Researcher: The target is a Staphylococcus tyrosine-protein phosphatase, or possibly one domain of it, and the binder is a 74-residue minibinder.

Target: MIDLHNHIIYGIDDGAQDIEESIKMAKAAQKTGVDKIIATPHYKTNSFMSDKDEIIHKIEKLNQQLQALNIDIEIKGGQEIHIEPYTIDYLEKGQLLSLADSEKYYLIEPPFKGFPDFIETTVDGFIQKGLQPVIAHPERNDYIREHLEVLDELVEKGCLLQMNAASILGEYGPDIQETANYIIENKKCHLVGSDAHHVDYRVFCMDQCLNQIEDVSFKDYLINNNQKIWSGGDINSKKYF

Starting binder: QLLSEAERLRREARRAYARLAARLLSSLPREEANRAFDPDEFTGEEGFDEALDRYVAENGGEFDAEDFVRRLLQ

Here is the predicted structure of the unmutated complex.
Amino acid sequence: MIDLHNHIIYGIDDGAQDIEESIKMAKAAQKTGVDKIIATPHYKTNSFMSDKDEIIHKIEKLNQQLQALNIDIEIKGGQEIHIEPYTIDYLEKGQLLSLADSEKYYLIEPPFKGFPDFIETTVDGFIQKGLQPVIAHPERNDYIREHLEVLDELVEKGCLLQMNAASILGEYGPDIQETANYIIENKKCHLVGSDAHHVDYRVFCMDQCLNQIEDVSFKDYLINNNQKIWSGGDINSKKYF
Amino acid sequence: QLLSEAERLRREARRAYARLAARLLSSLPREEANRAFDPDEFTGEEGFDEALDRYVAENGGEFDAEDFVRRLLQ
Repeated sequence: MIDLHNHIIYGIDDGAQDIEESIKMAKAAQKTGVDKIIATPHYKTNSFMSDKDEIIHKIEKLNQQLQALNIDIEIKGGQEIHIEPYTIDYLEKGQLLSLADSEKYYLIEPPFKGFPDFIETTVDGFIQKGLQPVIAHPERNDYIREHLEVLDELVEKGCLLQMNAASILGEYGPDIQETANYIIENKKCHLVGSDAHHVDYRVFCMDQCLNQIEDVSFKDYLINNNQKIWSGGDINSKKYF
Repeated sequence: QLLSEAERLRREARRAYARLAARLLSSLPREEANRAFDPDEFTGEEGFDEALDRYVAENGGEFDAEDFVRRLLQ
């Protein structure tokens, strides 16, 4: 299966710090049923601003090492793009990398606190350009946890929603788990990613998450949508909305 | 793209946070560790940069990234 949200690229953000950690993370992902990874290092002003060329270069090196070690994992690039007032400017300047270089799907992360107006203007900016924003882990935003109708509003604007696998497992605490339970029970997401950073904490857990989903049709929908992100295919965003 | 000196400092501080947090967080309950790992979730976006600016001002314009992060995680 595909994990489309993680920090496996070494020495580029707060995830893997060297290639040896990246290799350990790839082995850990494989144990969770993953064989394809879209690596999504952070892109945030005055923080980790992952460079497209650095991403591509390090993925090539990492894929070569995994093949040499007979680790059956394939990695493509992307970014976890923090939503900022500047995000559309960065997109227009060609600085942002789409998921799997799809030129369609962009993983964008809201702040953890609040829901400032530039979130909606950023979403509108992607939509107006014929692109489809994927909202990263909306359950980790405090405003969304208190205003669950925002999930429907984002999808109405044209967004896809990506839930973190660890959220349903309680790895971020009971408040985030409660929202993840709501999302799964009401089918209020399109995609699942691990947001994995290391092997000891913030870990790969895709199989554990998917095993919590008892509705087989919804589970298959999530698995197939992750595949469509990998291939650049179309997603029926309104199936459960 | 070339980083400004302030941007370079903030990137350096966050990289140091990632390294030190990884060591300290592995000794905490996983739930606690997973939330505290992200400096922006821990301090809020303006909170981390403000704390860094205050640290530099209080230390005569000097910056020791590991010392800053150890103080922040206390």

Where is the site?

Modeller: Mostly on target loops, around D14, K44 to F48, F112, E171 to G173 and Y201 to R202, with helical residues such as R140 and D175 alongside. The structures are computed, and every verdict on binding is a prediction from a modelled interface, not a measurement.

Researcher: Each step is compared with the parent sequence, the best design so far. Which binds more strongly, R10F or the parent?

Modeller: The parent, by a wide predicted margin. Binder R10, in helix 1, rests against target N46, while the variant has no reliable pose. An aromatic ring may suit that polar neighbour poorly.

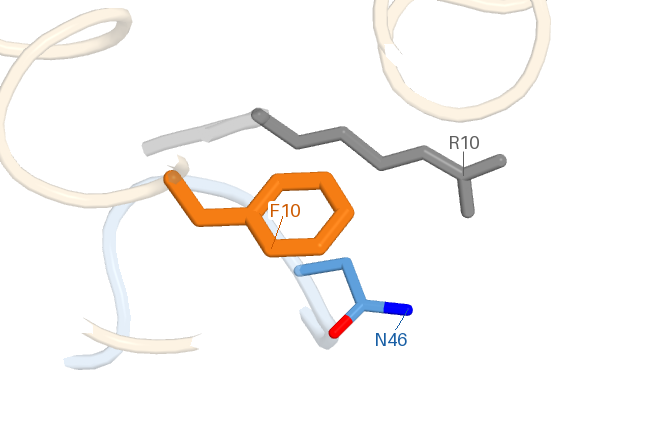
R10F near target N46, with the old side chain gray, the new one orange and target residues blue. Here and below, any dashes link polar atoms that lie close in one sampled model; some don't hold up in repeat predictions, and the text doesn't count them.

Researcher: Can R14E out-bind the parent?

Modeller: No, it is predicted to fall far short. Binder R14, also in helix 1, hydrogen-bonds to target S47 and lies against F48. Glutamate might seem a better neighbour for the target's K44, yet no dependable complex emerges.

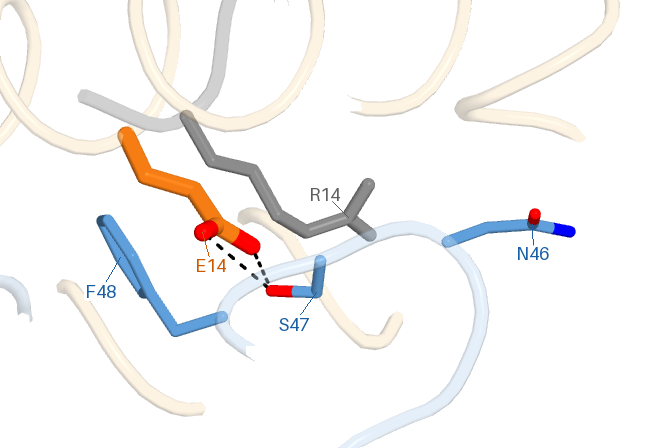
R14E near target N46, S47 and F48.

Researcher: Is binding worse or better with R35H?

Modeller: Neither; it looks about the same in the prediction, so R35 stays. This helix 2 arginine forms a salt bridge with target D175 and hydrogen-bonds to the Y172 backbone. Histidine gives up the bridge but still lies against Y172 and bonds to the G173 backbone. Removing a positive charge near target R145 may offset the loss.

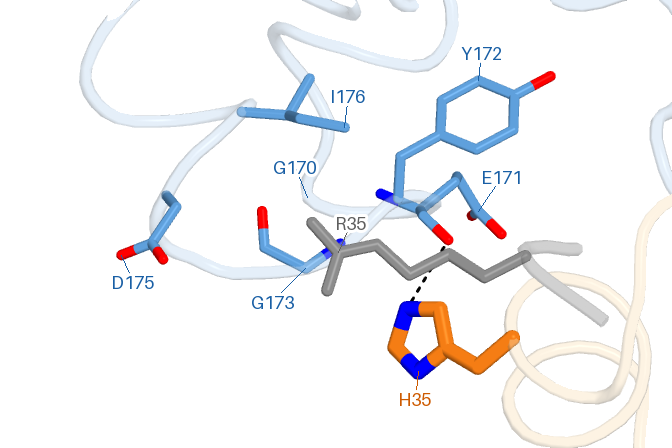
R35H near target Y172, G173 and D175.

Researcher: True or false: E31H weakens binding.

Modeller: False, predicted binding strengthens, and H31 is carried forward. In helix 2, binder E31 touches only target G173, whereas histidine spreads across E171, Y172 and G173. The ring probably covers this loop better, and it removes a negative charge near E171.

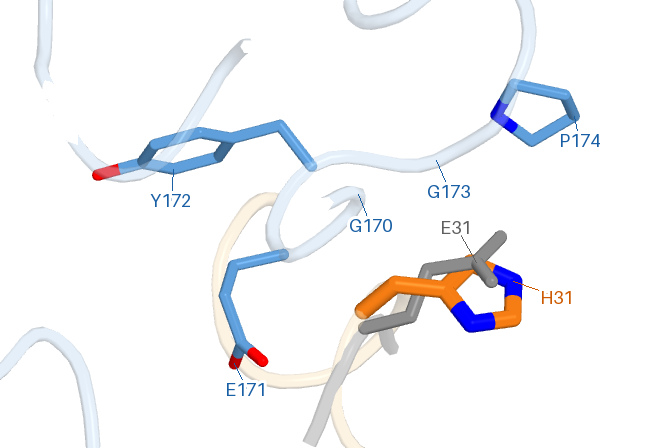
E31H near target E171, Y172 and G173.

Researcher: Would R35A hurt binding?

Modeller: Yes, it's predicted to hurt badly. The variant finds no convincing pose. Since histidine is tolerated, losing the D175 bridge seems an incomplete explanation; alanine is probably also too small to cover target Y172.

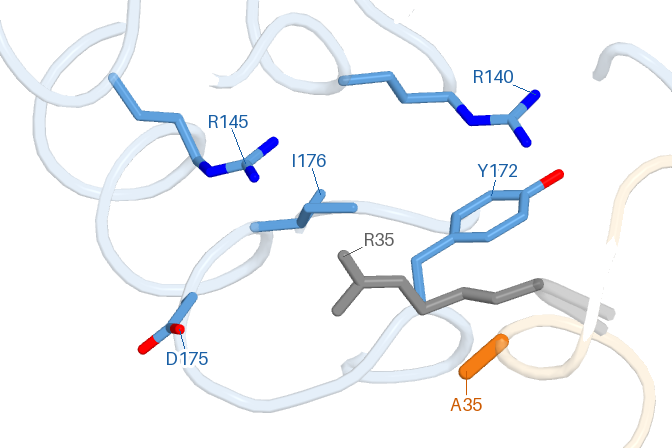
R35A near target R145, Y172 and D175.

Researcher: How does F37L rank against the parent?

Modeller: The variant appears stronger in the model and becomes the parent. At the end of helix 2, binder F37 contacts target D14, H197 and R202, while leucine settles against Y201 and R202. Binder R15 also gains hydrogen bonds to target Q17 and the D13 backbone. The smaller side chain may let the binder seat better.

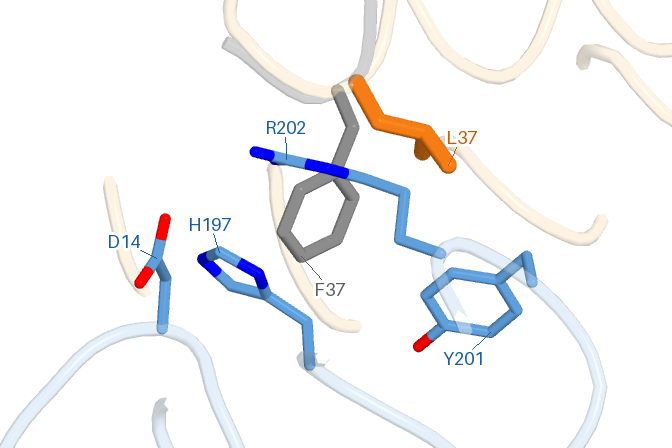
F37L near target D14, H197, Y201 and R202.

Researcher: Can R14V beat this parent?

Modeller: No, its computed binding falls short. Valine touches target D14, Q17 and F48 but cannot hydrogen-bond to S47. Binder R15 also loses its bond to target D13, and binder L37 leaves target R202. These losses may outweigh the new contacts here.

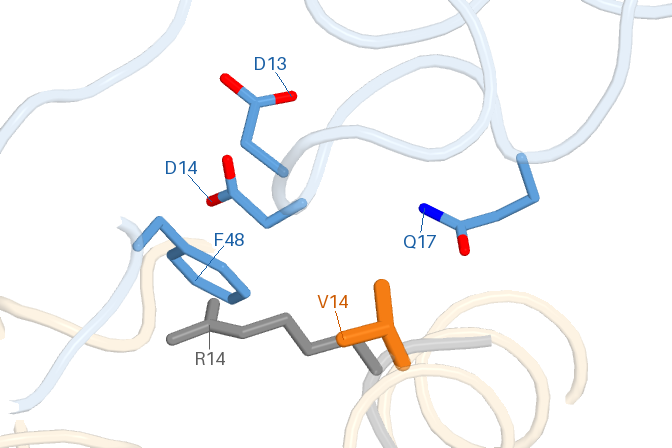
R14V near target D13, D14, Q17 and F48, with the old binder laid onto the new pose.

Researcher: Is binding worse or better with L9R?

Modeller: Better, in the prediction, so R9 is kept. Neither residue at this helix 1 position consistently touches the target, and binder R15 even loses its hydrogen bonds to target D13 and Q17. The contacts don't explain the gain.

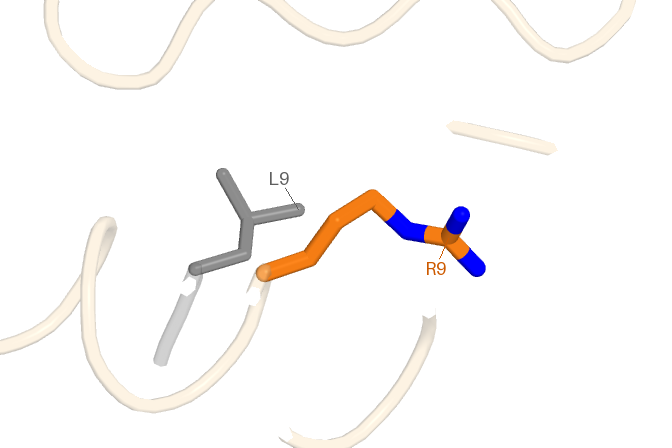
L9R, with no target residue close enough to draw.

Researcher: True or false: with R9 in place, R14V weakens binding.

Modeller: True, it is predicted to be much weaker. Valine trades arginine's contact with target S47 for D14 and F48. Meanwhile binder A18 leaves target D14, and binder L37 again leaves target R202, suggesting that the binder sits less well.

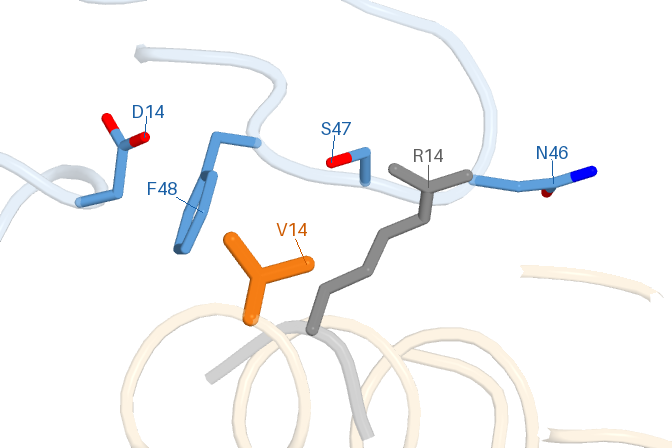
R14V near target D14, S47 and F48.

Researcher: Would R14V together with A33L hurt?

Modeller: No, the pair is expected to help, and both substitutions carry forward. Binder V14 rests on target F48. In helix 2, L33 grazes target Y201, where alanine has no lasting contact. Binder R10 and N34 gain hydrogen bonds to the backbones of target N46 and R202, respectively, though binder D38 loses its salt bridges to target R140 and R202.

R14V alone fares badly on the same parent, so A33L makes the difference in this combination. Its faint contact hardly explains that; it may adjust the binder's own packing.

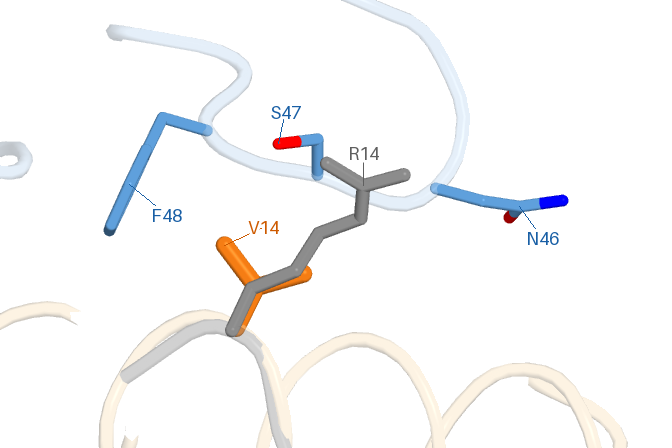
R14V near target N46, S47 and F48.

Researcher: Which binds more strongly, the parent or R19W with D38G?

Modeller: The parent is predicted to be far stronger. Binder R19, in helix 1, has no regular target contact, while the loop residue D38 lies against target F112. The variant yields no trustworthy pose. Glycine could lose that contact and loosen the loop, but the substitutions' effects can't be separated.

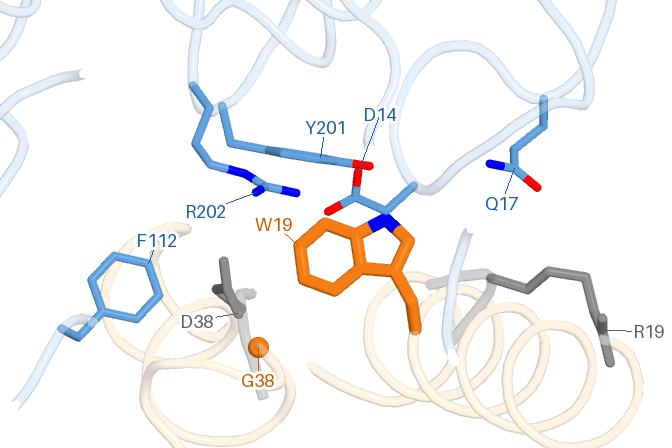
R19W and D38G near target Q17, F112 and Y201, with the variant laid onto the earlier design's pose.

Researcher: Can the reversion L37F out-bind the parent?

Modeller: No, it is modelled as weaker. Phenylalanine keeps target Y201 and R202 and adds D14 and H197. Binder D38 regains its salt bridges but comes close to the negative charge of target D14. Leucine is favored in both comparisons, so the extra bulk seems a poor fit despite the added contacts.

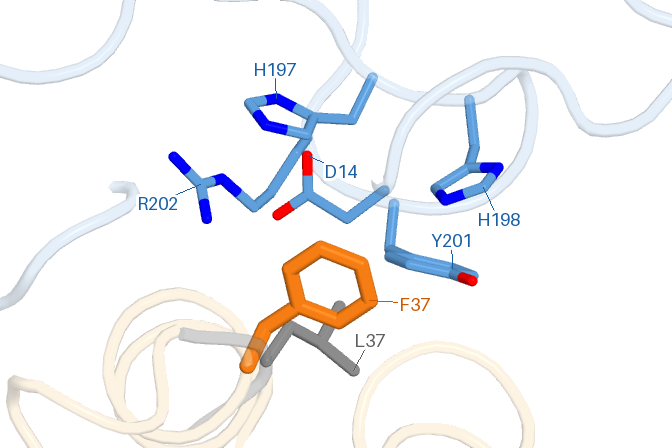
L37F near target D14, H197, Y201 and R202.

Researcher: Is binding worse or better with E41L?

Modeller: Much worse, by prediction. Binder E41, in helix 3, lies against target F112 and forms a salt bridge with R140. Leucine cannot pair with that charge, which may be why no reliable pose appears.

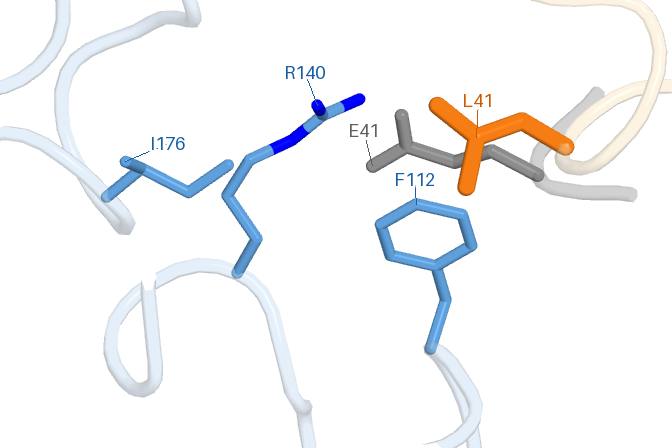
E41L near target F112 and R140.

Researcher: True or false: A18G with D40L weakens binding.

Modeller: True, computed binding drops sharply. In helix 1, glycine loses alanine's contact with target D14. In helix 3, leucine swaps aspartate's salt bridge to target K44 and contact with F112 for H42 and F48. The pose also shifts. The lost charge, glycine's tendency to destabilize helices, or both could be responsible.

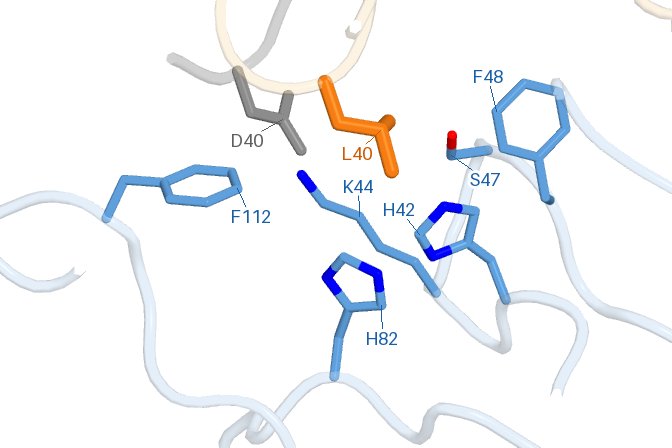
D40L near target H42, K44, F48 and F112.

Researcher: Would N34D hurt?

Modeller: Yes, it's predicted to hurt greatly. Binder N34, in helix 2, hydrogen-bonds to target E171 and to the backbones of E171 and R202. Aspartate is similar in shape but lacks the amide's hydrogen-bond donor and brings a negative charge next to E171. That plausibly explains why the variant has no credible pose.

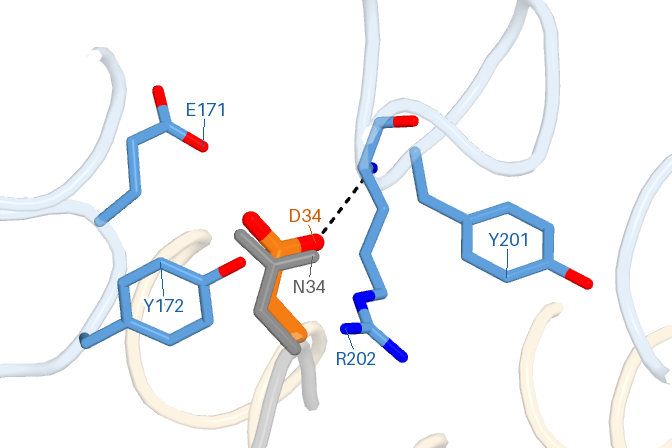
N34D near target E171, Y172 and R202.

Researcher: How does R15A rank against the parent?

Modeller: The parent looks far stronger in the model. Binder R15, in helix 1, lies against target F48, whereas alanine only brushes Q17. The salt bridge from binder E45 to target K44 also disappears. Arginine's long reach probably helps hold this side of the interface.

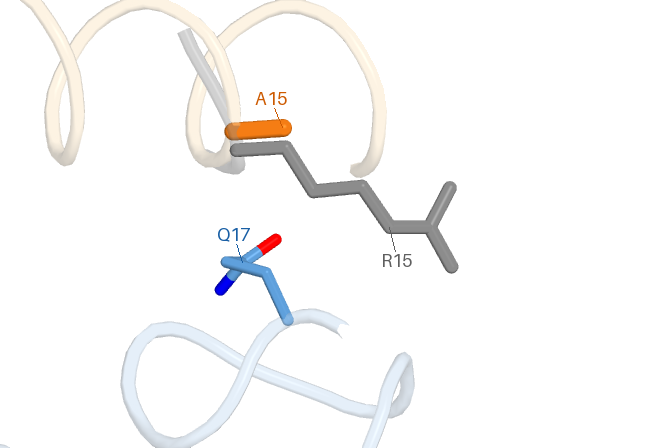
R15A near target Q17, with the old binder laid onto the new pose.

Researcher: Can R35K out-bind the parent?

Modeller: No, it is predicted to fall well short. Lysine keeps the contact and backbone hydrogen bond with target Y172 but loses the D175 bridge and the I176 contact, and helix 1's contacts rearrange. Histidine ties without that bridge on an earlier parent, so a flat side chain may matter more than positive charge.

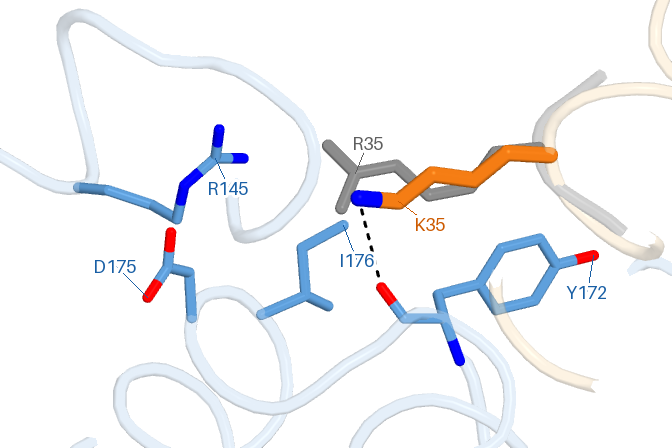
R35K near target R145, Y172, D175 and I176.

Researcher: Which design is best overall?

Modeller: The one carrying L9R, R14V, E31H, A33L and F37L. Its modelled interface is confident, and its predicted binding is far better than the starting binder's.

Final binder: QLLSEAERRRREAVRAYARLAARLLSSLPRHELNRALDPDEFTGEEGFDEALDRYVAENGGEFDAEDFVRRLLQ

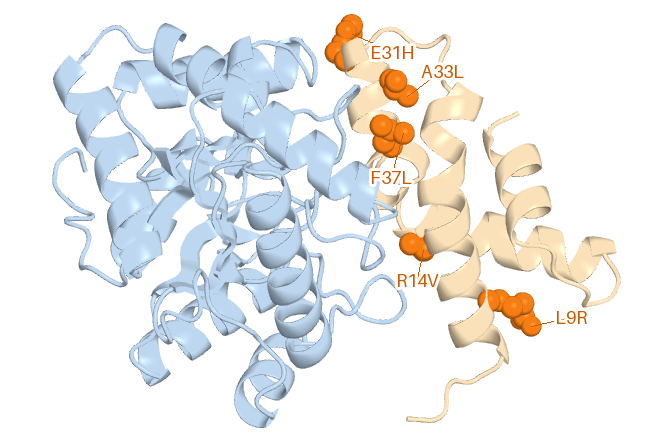
The final complex, with the target pale blue, the binder pale orange and side chains that differ from the start as orange spheres.

Researcher: What does this target want from a binder?

Modeller: On binder helix 2, the predictions favor histidine at 31 over the target's E171 to G173 loop, a hydrogen-bonding amide at 34, arginine or possibly histidine at 35 against target Y172, and leucine at 37 beside target Y201 and R202. On helix 1, they favor long arginines at 10 and 15, facing target N46 and F48. Valine at 14 is favored only alongside leucine at 33, and arginine at 9 helps without a clear contact. On helix 3, they favor an acid at 41 for target R140 and, less certainly, one at 40 for target K44.

They disfavor acids at binder positions 14 and 34, phenylalanine at 10 or 37, alanine at 15 or 35, lysine at 35, and greasy replacements for the helix 3 acids.